# Mutating a nanobody against a DUF3658 domain-containing protein

Target, a DUF3658 domain-containing protein from Pseudomonadota: MSSTDALDNFILDAVDSSWQKVAMVVAKAITDQGLEFPKSEDDAEFVASRIRLLVQAGHLEAAGDVSNWRFSEIRRAAISAGAA

Starting nanobody: EVQLLESGGGLVQPGGSLRLSCAASGRTSSILLQGWFRQAPGKGREFVATIIVAFGLPYYGDSVKGRFTISRDNSKNTAYLQMNSLRAEDTAVYYCAALRDDSGSLVNEDAYYYWGQGTQVTVSS

Backbone model:
């Protein structure tokens, strides 16, 4: 399993339908001993970039500006982007 | 396991300042949050401040924003609460609390698994 796939799955498993602080999800991911991160990047910014992509793909919903991840929240999107 | 040792409480006049310390020991490497709650007589515990340890990212209760500052010295596993512009309403027992690898809301006391013994802060003229 690639490290990107493992991280994306970790994020999706950590986030449920309730609003959660992005910064908490990032903190959990970077302290998880089973995840690998690019050595040349800031781990927190890498996780935040994956979260933004999951929002763009319709798997997560965001509240606040997700590019300012220290002050925003996420939750699982209800279902595929085709709802509504 | 994590142990939290609080210090720095005392008696201070309104408008004064006080600095609380909370030293964590034991298995501290995966502490996600470290912060304070307070309990005034006859009231429930109120969220004061917490810090996301990995980022040094603070969050504050509405009643203390702009007056209190939380920080952490990660080399000592010690959090500090600088309390300025103290008011009689700040009188309470202040409890250090920590969360390790668990789900939960950072403002909700039920999320915090480890607790210090409490230290009294009294603001009196």
């Amino acid at each position: 399993m690639s490290s990107t796939d493992a991280l994306d799955n970790f994020i999706l498993d950590a986030v449920d339908s309730s609003w959660q602080k992005v910064a908490m999800v990032v903190a959990k991911a970077i302290t998880d001993q089973g995840l690998e991160f690019p050595k040349s990047e800031d781990d927190a910014e890498f996780v935040a970039s994956r979260i933004r992509l999951l929002v763009q793909a319709g798997h997560l919903e965001a509240a606040g500006d997700v590019s300012n991840w220290r002050f925003s929240e996420i939750r699982r999107a209800a279902i595929s982007a085709g709802a509504a | 396991e994590v142990q939290l040792l609080e210090s720095g409480g005392g008696l201070v006049q309104p408008g004064g300042s006080l600095r609380l310390s909370c030293a964590a020991s034991g298995r501290t490497s995966s502490i996600l949050l470290q912060g304070w709650f307070r309990q005034a007589p006859g009231k429930g515990r109120e969220f004061v401040a917490t810090i996301i340890v990995a980022f040094g990212l603070p969050y504050y209760g509405d009643s203390v924003k702009g007056r209190f500052t939380i920080s952490r010295d990660n080399s000592k596993n010690t959090a500090y609460l600088q309390m300025n512009s103290l008011r009689a309403e700040d009188t309470a027992v202040y409890y250090c609390a920590a969360l390790r690898d668990d789900s939960g809301s950072l403002v909700n006391e039920d999320a915090y698994y480890y607790w210090g013994q409490g230290t009294q802060v009294t603001v009196s003229s």

The site comprised the target's helical residues A23–K28, I30, T31 and A44, along with loop residues S18–K21 and W69–F71. Numbering is sequential along each chain, rather than following an antibody scheme. All structures and binding outcomes here were computed, not measured.

Every mutation was in the nanobody, and each round was compared with the baseline, the best design up to that point. The starting nanobody had no reliably predicted binding position.

## Round 1: L33F, F55L, Y59K

Combining L33F in CDR1 with F55L and Y59K in CDR2 was expected to reduce affinity. Neither version docked convincingly, so contacts could not explain the difference. The starting sequence remained the baseline.

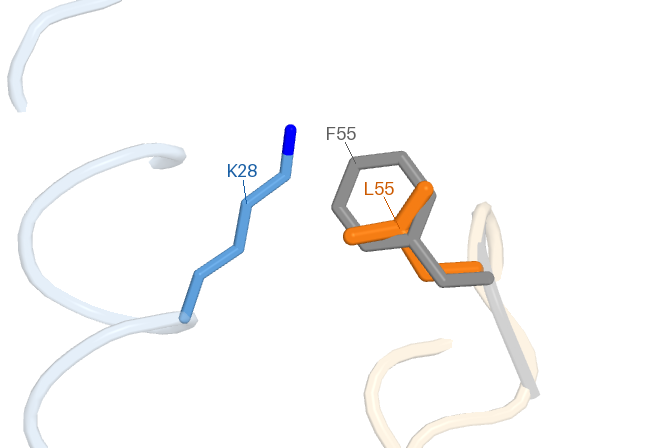
F55L near target K28, with the old binder overlaid on the new pose; close-ups show old side chains in gray, new ones in orange and target residues in blue. Throughout, dashed lines are the polar contacts of just the one model drawn; the text counts only contacts that most of the models share.

## Round 2: D101G, G104S

The CDR3 pair D101G and G104S was expected to enhance affinity, and became the baseline. A credible pose emerged, with S104 resting against target Q20, while G101 made no consistent contact. Removing an acidic side chain may have let the loop settle differently, but neither mutation was tested alone.

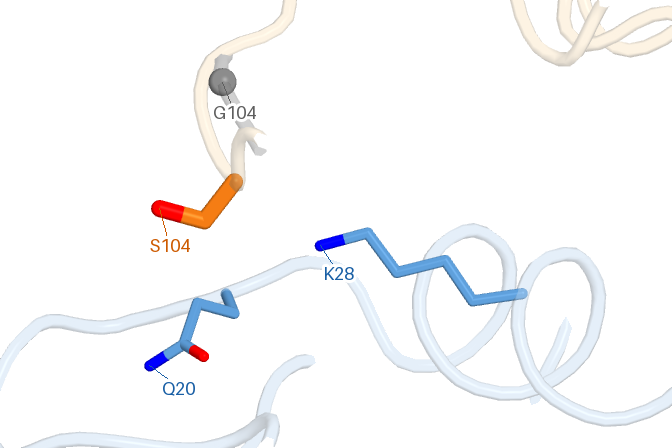
G104S with target Q20 and K28.

## Round 3: F55M

F55M in CDR2 lowered the predicted affinity and was dropped. The phenylalanine had nestled among target A23, V26, A27, I30, A44 and W69; with methionine, the model could not place the nanobody reliably. This hydrophobic patch probably suited a broad, rigid ring better than a flexible chain.

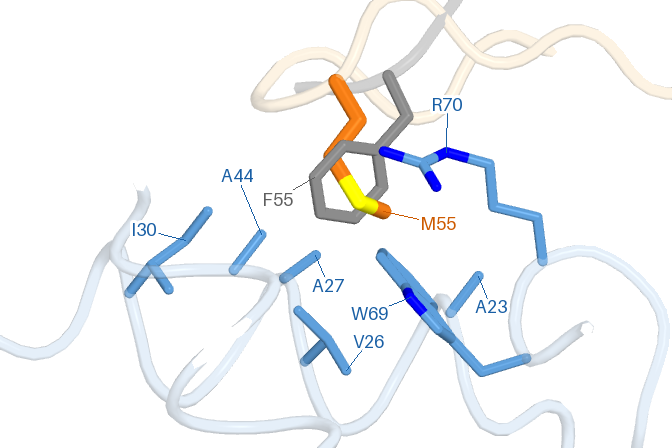
F55M among target A23, V26, A27, I30, A44, W69 and R70.

## Round 4: N108D

With N108D in CDR3, affinity was expected to rise, so the mutation was kept. Neither residue touched the target consistently. Elsewhere, nanobody S30 gained contact with target D32, and nanobody D102 formed a salt bridge with target K28. The added charge may have acted indirectly on the loop's position.

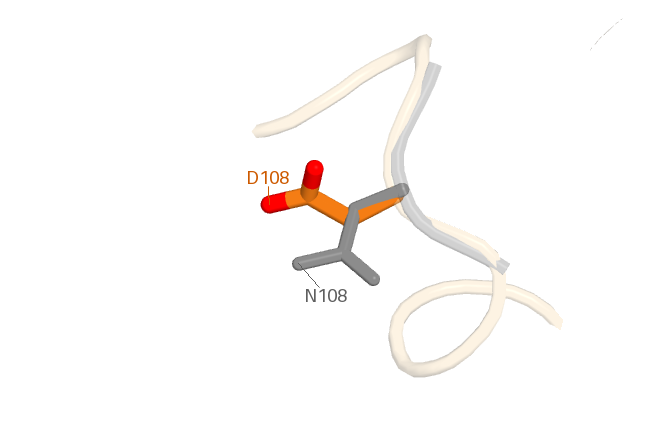
N108D, with no target residue close enough to draw.

## Round 5: S30T, L32E, S104P

S30T and L32E in CDR1, together with S104P in CDR3, were expected to reduce affinity sharply. Nanobody S30 had touched target D32, L32 had lain against target M24, K28 and T31, and S104 had met target Q20. The discarded variant lacked a dependable pose. Charging a hydrophobic contact or stiffening CDR3 could each have contributed.

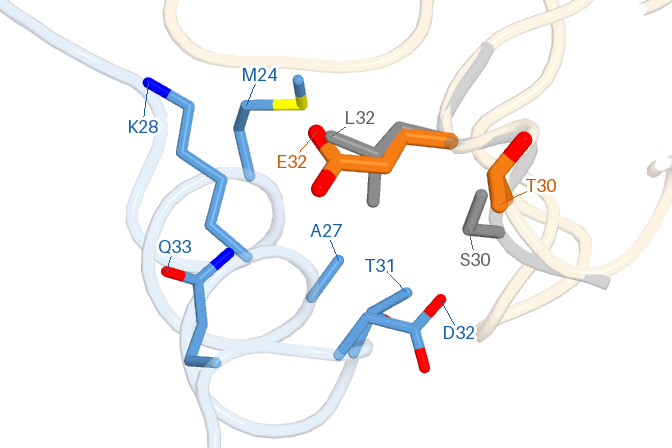
L32E and S30T overlaid on the earlier pose, near target M24, A27, K28, T31, D32 and Q33.

## Round 6: L33V

Shortening a CDR1 side chain with L33V weakened predicted binding, and leucine stayed. Valine still touched target M24, and nanobody Y59 gained a hydrogen bond to the backbone of target R70. However, nanobody S30, L32 and F55 lost their respective contacts with target D32, T31 and A23, suggesting a less snug fit in this background.

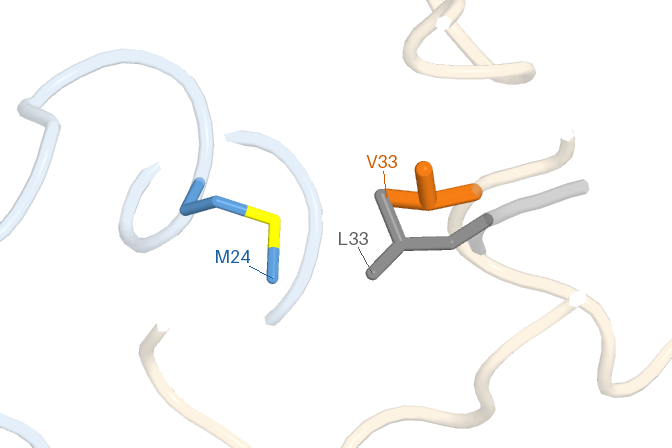
L33V beside target M24.

## Round 7: A54P

A54P in CDR2 was expected to reduce affinity and was not kept. Alanine had grazed target A27, while proline brushed A27, I30 and T31. Meanwhile, nanobody F55 lost target A23, and nanobody S30 lost target D32. Proline's constrained backbone may have disturbed the neighboring aromatic ring.

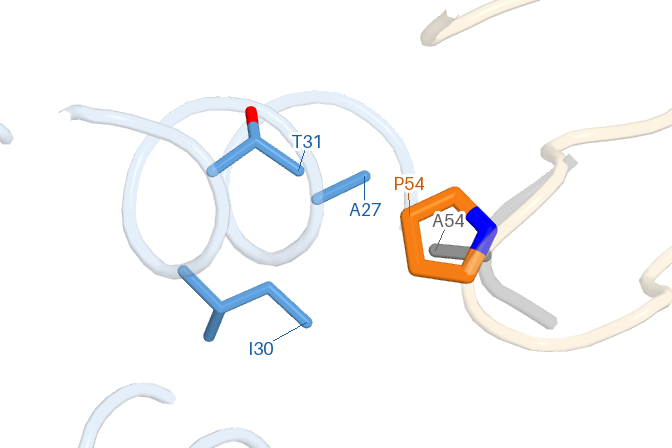
A54P near target A27, I30 and T31.

## Round 8: S103M

Predicted affinity fell steeply with S103M in CDR3, so serine stayed. It had made a backbone hydrogen bond to target K28, whereas the methionine variant had no trustworthy pose. Methionine has the same backbone groups, so its bulk or lost hydroxyl was the likelier problem.

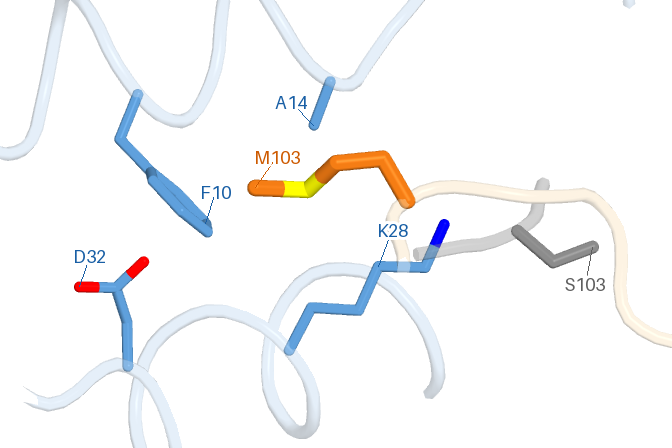
S103M with target F10, A14, K28 and D32.

## Round 9: L32D

L32D in CDR1 was expected to reduce affinity greatly and was rejected. Leucine's contacts with target M24, K28 and T31 gave way to an uncertain pose. A nearby lysine might seem to invite an acid, but leucine probably used the hydrocarbon part of that side chain, which short, charged aspartate would cover poorly.

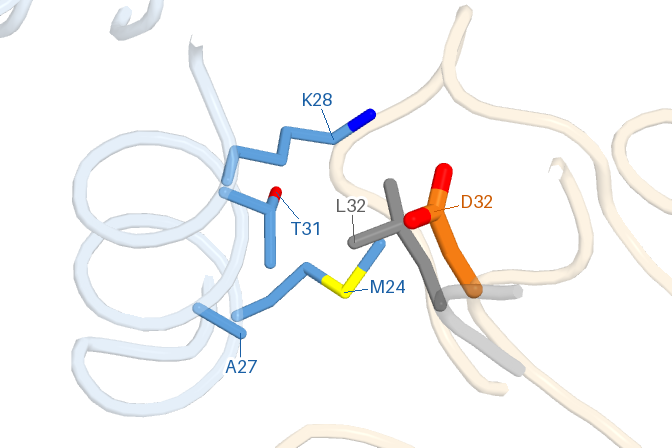
L32D near target M24, A27, K28 and T31.

## Round 10: L33V, L99G, V107D

L33V in CDR1, now joined by L99G and V107D in CDR3, was expected to enhance affinity substantially. All three entered the baseline. V33 retained contact with target M24, G99 gave up leucine's glancing touch on it, and position 107 had no consistent target contact before or after.

The gains lay elsewhere in CDR3. G101 made a backbone hydrogen bond to target K28, while S103 met target Q20 and formed a backbone-to-backbone hydrogen bond with K21. The nanobody lost its D102 salt bridge, S30's contact with target D32 and L32's with target M24.

Since L33V alone had lowered predicted affinity, the benefit presumably needed one or both CDR3 mutations, perhaps through a reshaped loop.

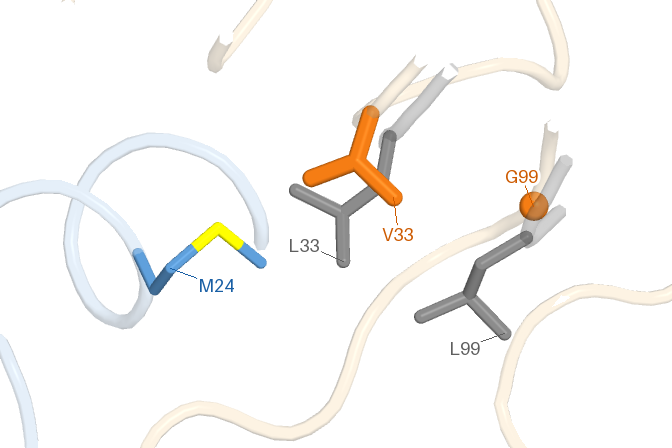
L33V and L99G beside target M24.

## Round 11: I52M, D102W

Pairing I52M in CDR2 with D102W in CDR3 brought a large drop in expected affinity, and both were discarded. I52 had sat against target A23 and M24, while D102 only skimmed target K28. The variant could not be placed with confidence. Lost branching or tryptophan's bulk could have been responsible.

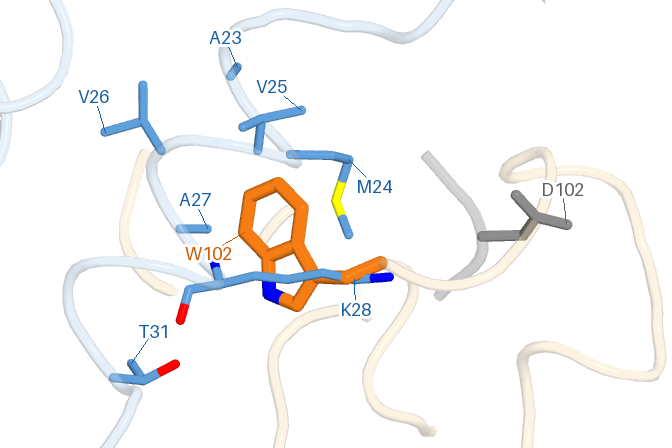
D102W overlaid on the earlier pose, near target A23–K28 and T31.

## Round 12: Y59E

Y59E in CDR2 was expected to reduce affinity, leaving the baseline unchanged. Tyrosine's packing against target K21 became a salt bridge, and the nanobody regained the D102 bridge to target K28 and L32's contact with M24. But S103 lost both target Q20 and its backbone bond with K21. Exposed charge pairs apparently could not make up for the lost contacts.

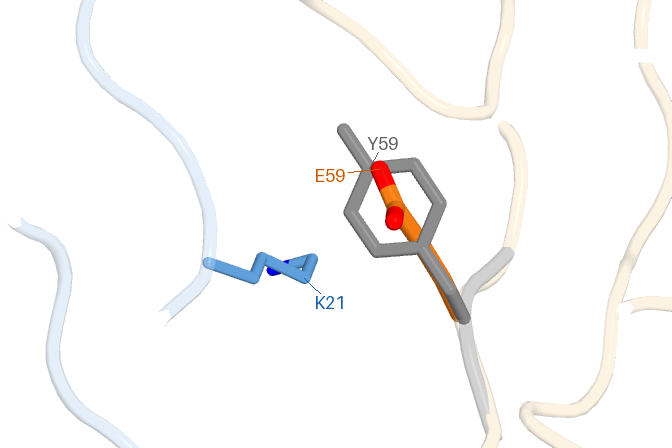
Y59E beside target K21.

## Round 13: V33L, G101D

Restoring two original residues, V33L in CDR1 and G101D in CDR3, cut predicted affinity heavily, and neither was retained. L33 still touched target M24; D101 kept the backbone bond to target K28 and added packing against M24 and K28.

Nanobody L32 regained target M24 and Y59 bonded to target R70's backbone, but F55 lost target A23 and S103 lost target Q20 and K21. The larger side chains may have displaced CDR3, though their effects were not separated.

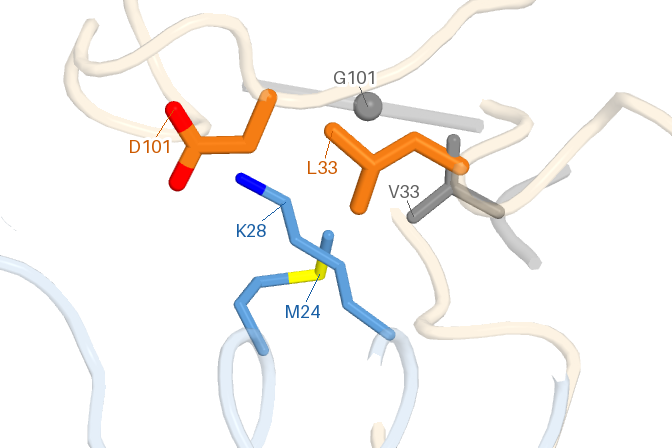
G101D and V33L with target M24 and K28.

## Round 14: L32P, F55L

L32P in CDR1 plus F55L in CDR2 was expected to reduce affinity markedly, so the baseline stood. P32 merely grazed target M24, where leucine had covered K28 and T31. L55 kept target A23, A27 and W69 but no longer reached V26, I30 or A44.

Nanobody A54 gained packing on target A27 and Y59 bonded to target R70's backbone, while S103 lost target Q20 and K21. Poorer hydrophobic coverage at both positions was a plausible cause.

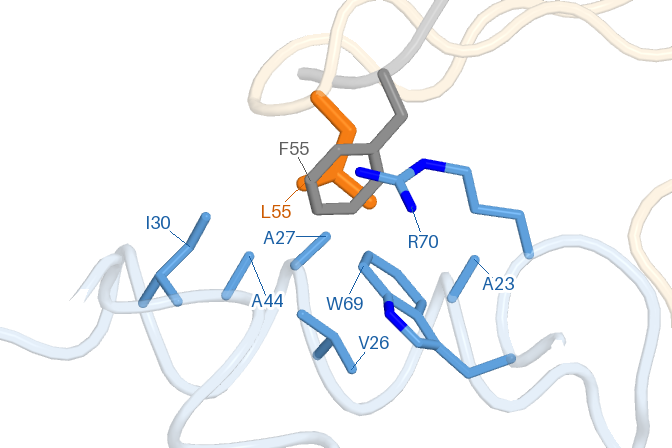
F55L among target A23, V26, A27, I30, A44, W69 and R70.

## Round 15: G101L

For G101L in CDR3, the prediction was much weaker binding, and glycine stayed. Its backbone had hydrogen-bonded to target K28, but the leucine variant had no convincing pose. This close approach may have left little room for a side chain.

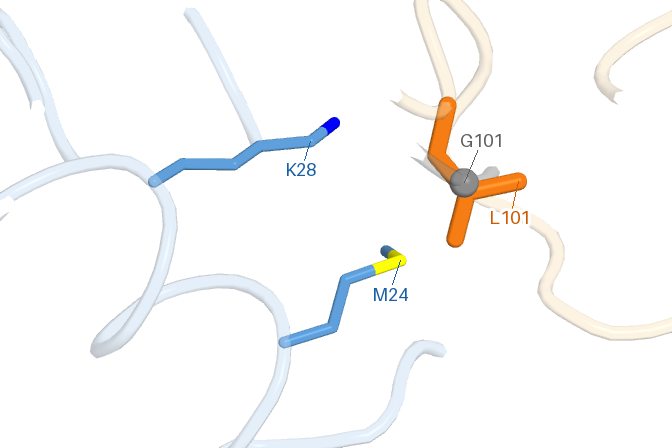
G101L near target M24 and K28.

## Round 16: G101P

G101P was also expected to reduce affinity, though less severely, and was set aside. Proline and nanobody L32 both gained contact with target M24, but position 101 lost its backbone bond to target K28. Glycine's small size and flexibility seemed more useful than extra packing.

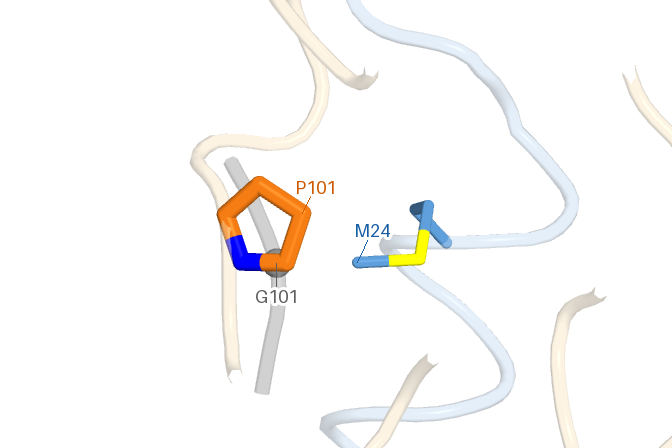
G101P beside target M24.

## Round 17: S103L

Expected affinity dropped sharply with S103L in CDR3, which was rejected. Serine had touched target Q20 and paired with the backbone of K21; leucine left the pose uncertain. As with methionine, a larger hydrophobic residue seemed ill-suited to this tight, polar contact.

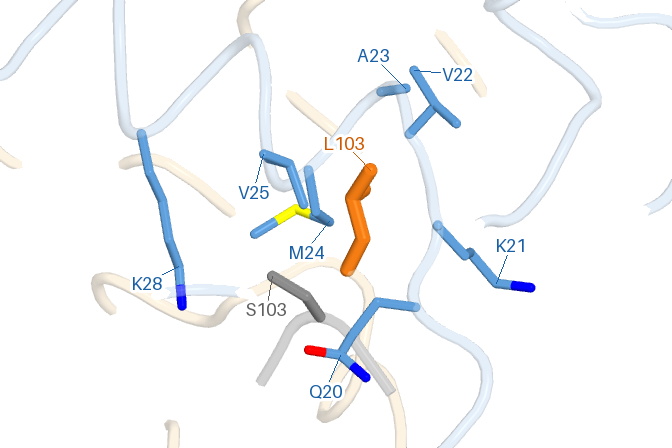
S103L overlaid on the earlier pose, near target Q20–V25 and K28.

## Round 18: I52V, R100S

I52V in CDR2 and R100S in CDR3 were together expected to reduce affinity considerably, and neither was kept. V52 held target M24 but lost A23. R100 had lightly touched target M24, K28 and T31, while serine brushed only the first two. These modest losses did not clearly account for so large a change.

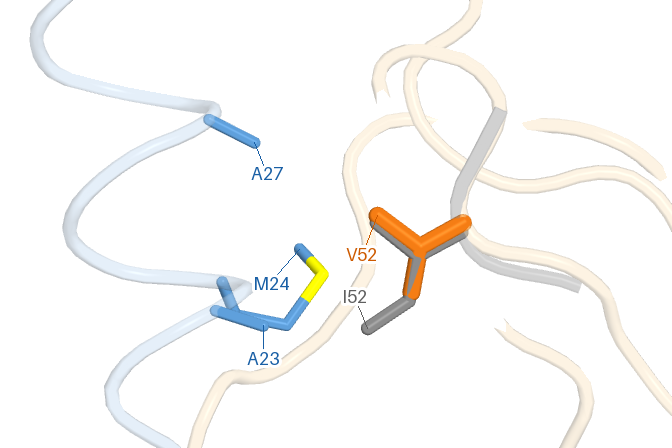
I52V near target A23, M24 and A27.

## Round 19: L106F

L106F in CDR3 made predicted binding far weaker, so leucine remained. Both residues lay against target K21 and M24, leaving the result unexplained by contacts. The flat ring may simply have fitted less well.

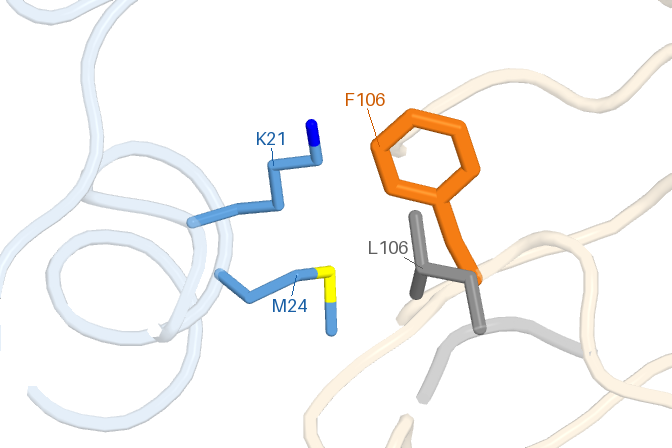
L106F with target K21 and M24.

## What the predictions favor

The best design came from round 10 and carried L33V, L99G, D101G, G104S, V107D and N108D. Its predicted affinity was far above the start's, with moderate confidence in the modelled interface.

Final nanobody: EVQLLESGGGLVQPGGSLRLSCAASGRTSSILVQGWFRQAPGKGREFVATIIVAFGLPYYGDSVKGRFTISRDNSKNTAYLQMNSLRAEDTAVYYCAAGRGDSSSLDDEDAYYYWGQGTQVTVSS

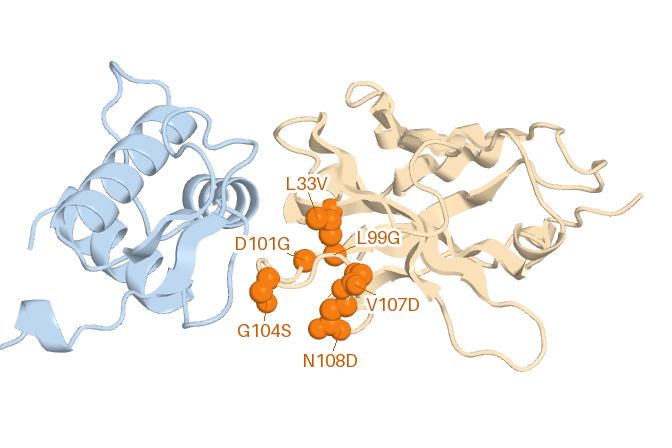
The whole final complex, with the target in pale blue, the nanobody in pale orange and side chains differing from the start as orange spheres.

The predictions favored an aromatic ring at nanobody position 55, spanning the target's hydrophobic patch from A23 to W69. Aliphatic side chains surrounded it: nanobody V33, I52 and L106 covered target M24, and L32 lay against target K28 and T31. Nanobody Y59 packed against target K21, while L57, never mutated, met target R70 and F71.

In CDR3, the models favored small residues close to the target: G101 bonding through its backbone to target K28, S103 pairing with the backbone of K21, and S104 against Q20. The retained G99, D107 and D108 made no consistent contact, so any benefit was probably indirect.

The predictions argued against bulk at nanobody positions 101 and 103, a ring at 106, proline at 54 and an acid at 32. They also discouraged replacing F55, or trading Y59's packing for a salt bridge.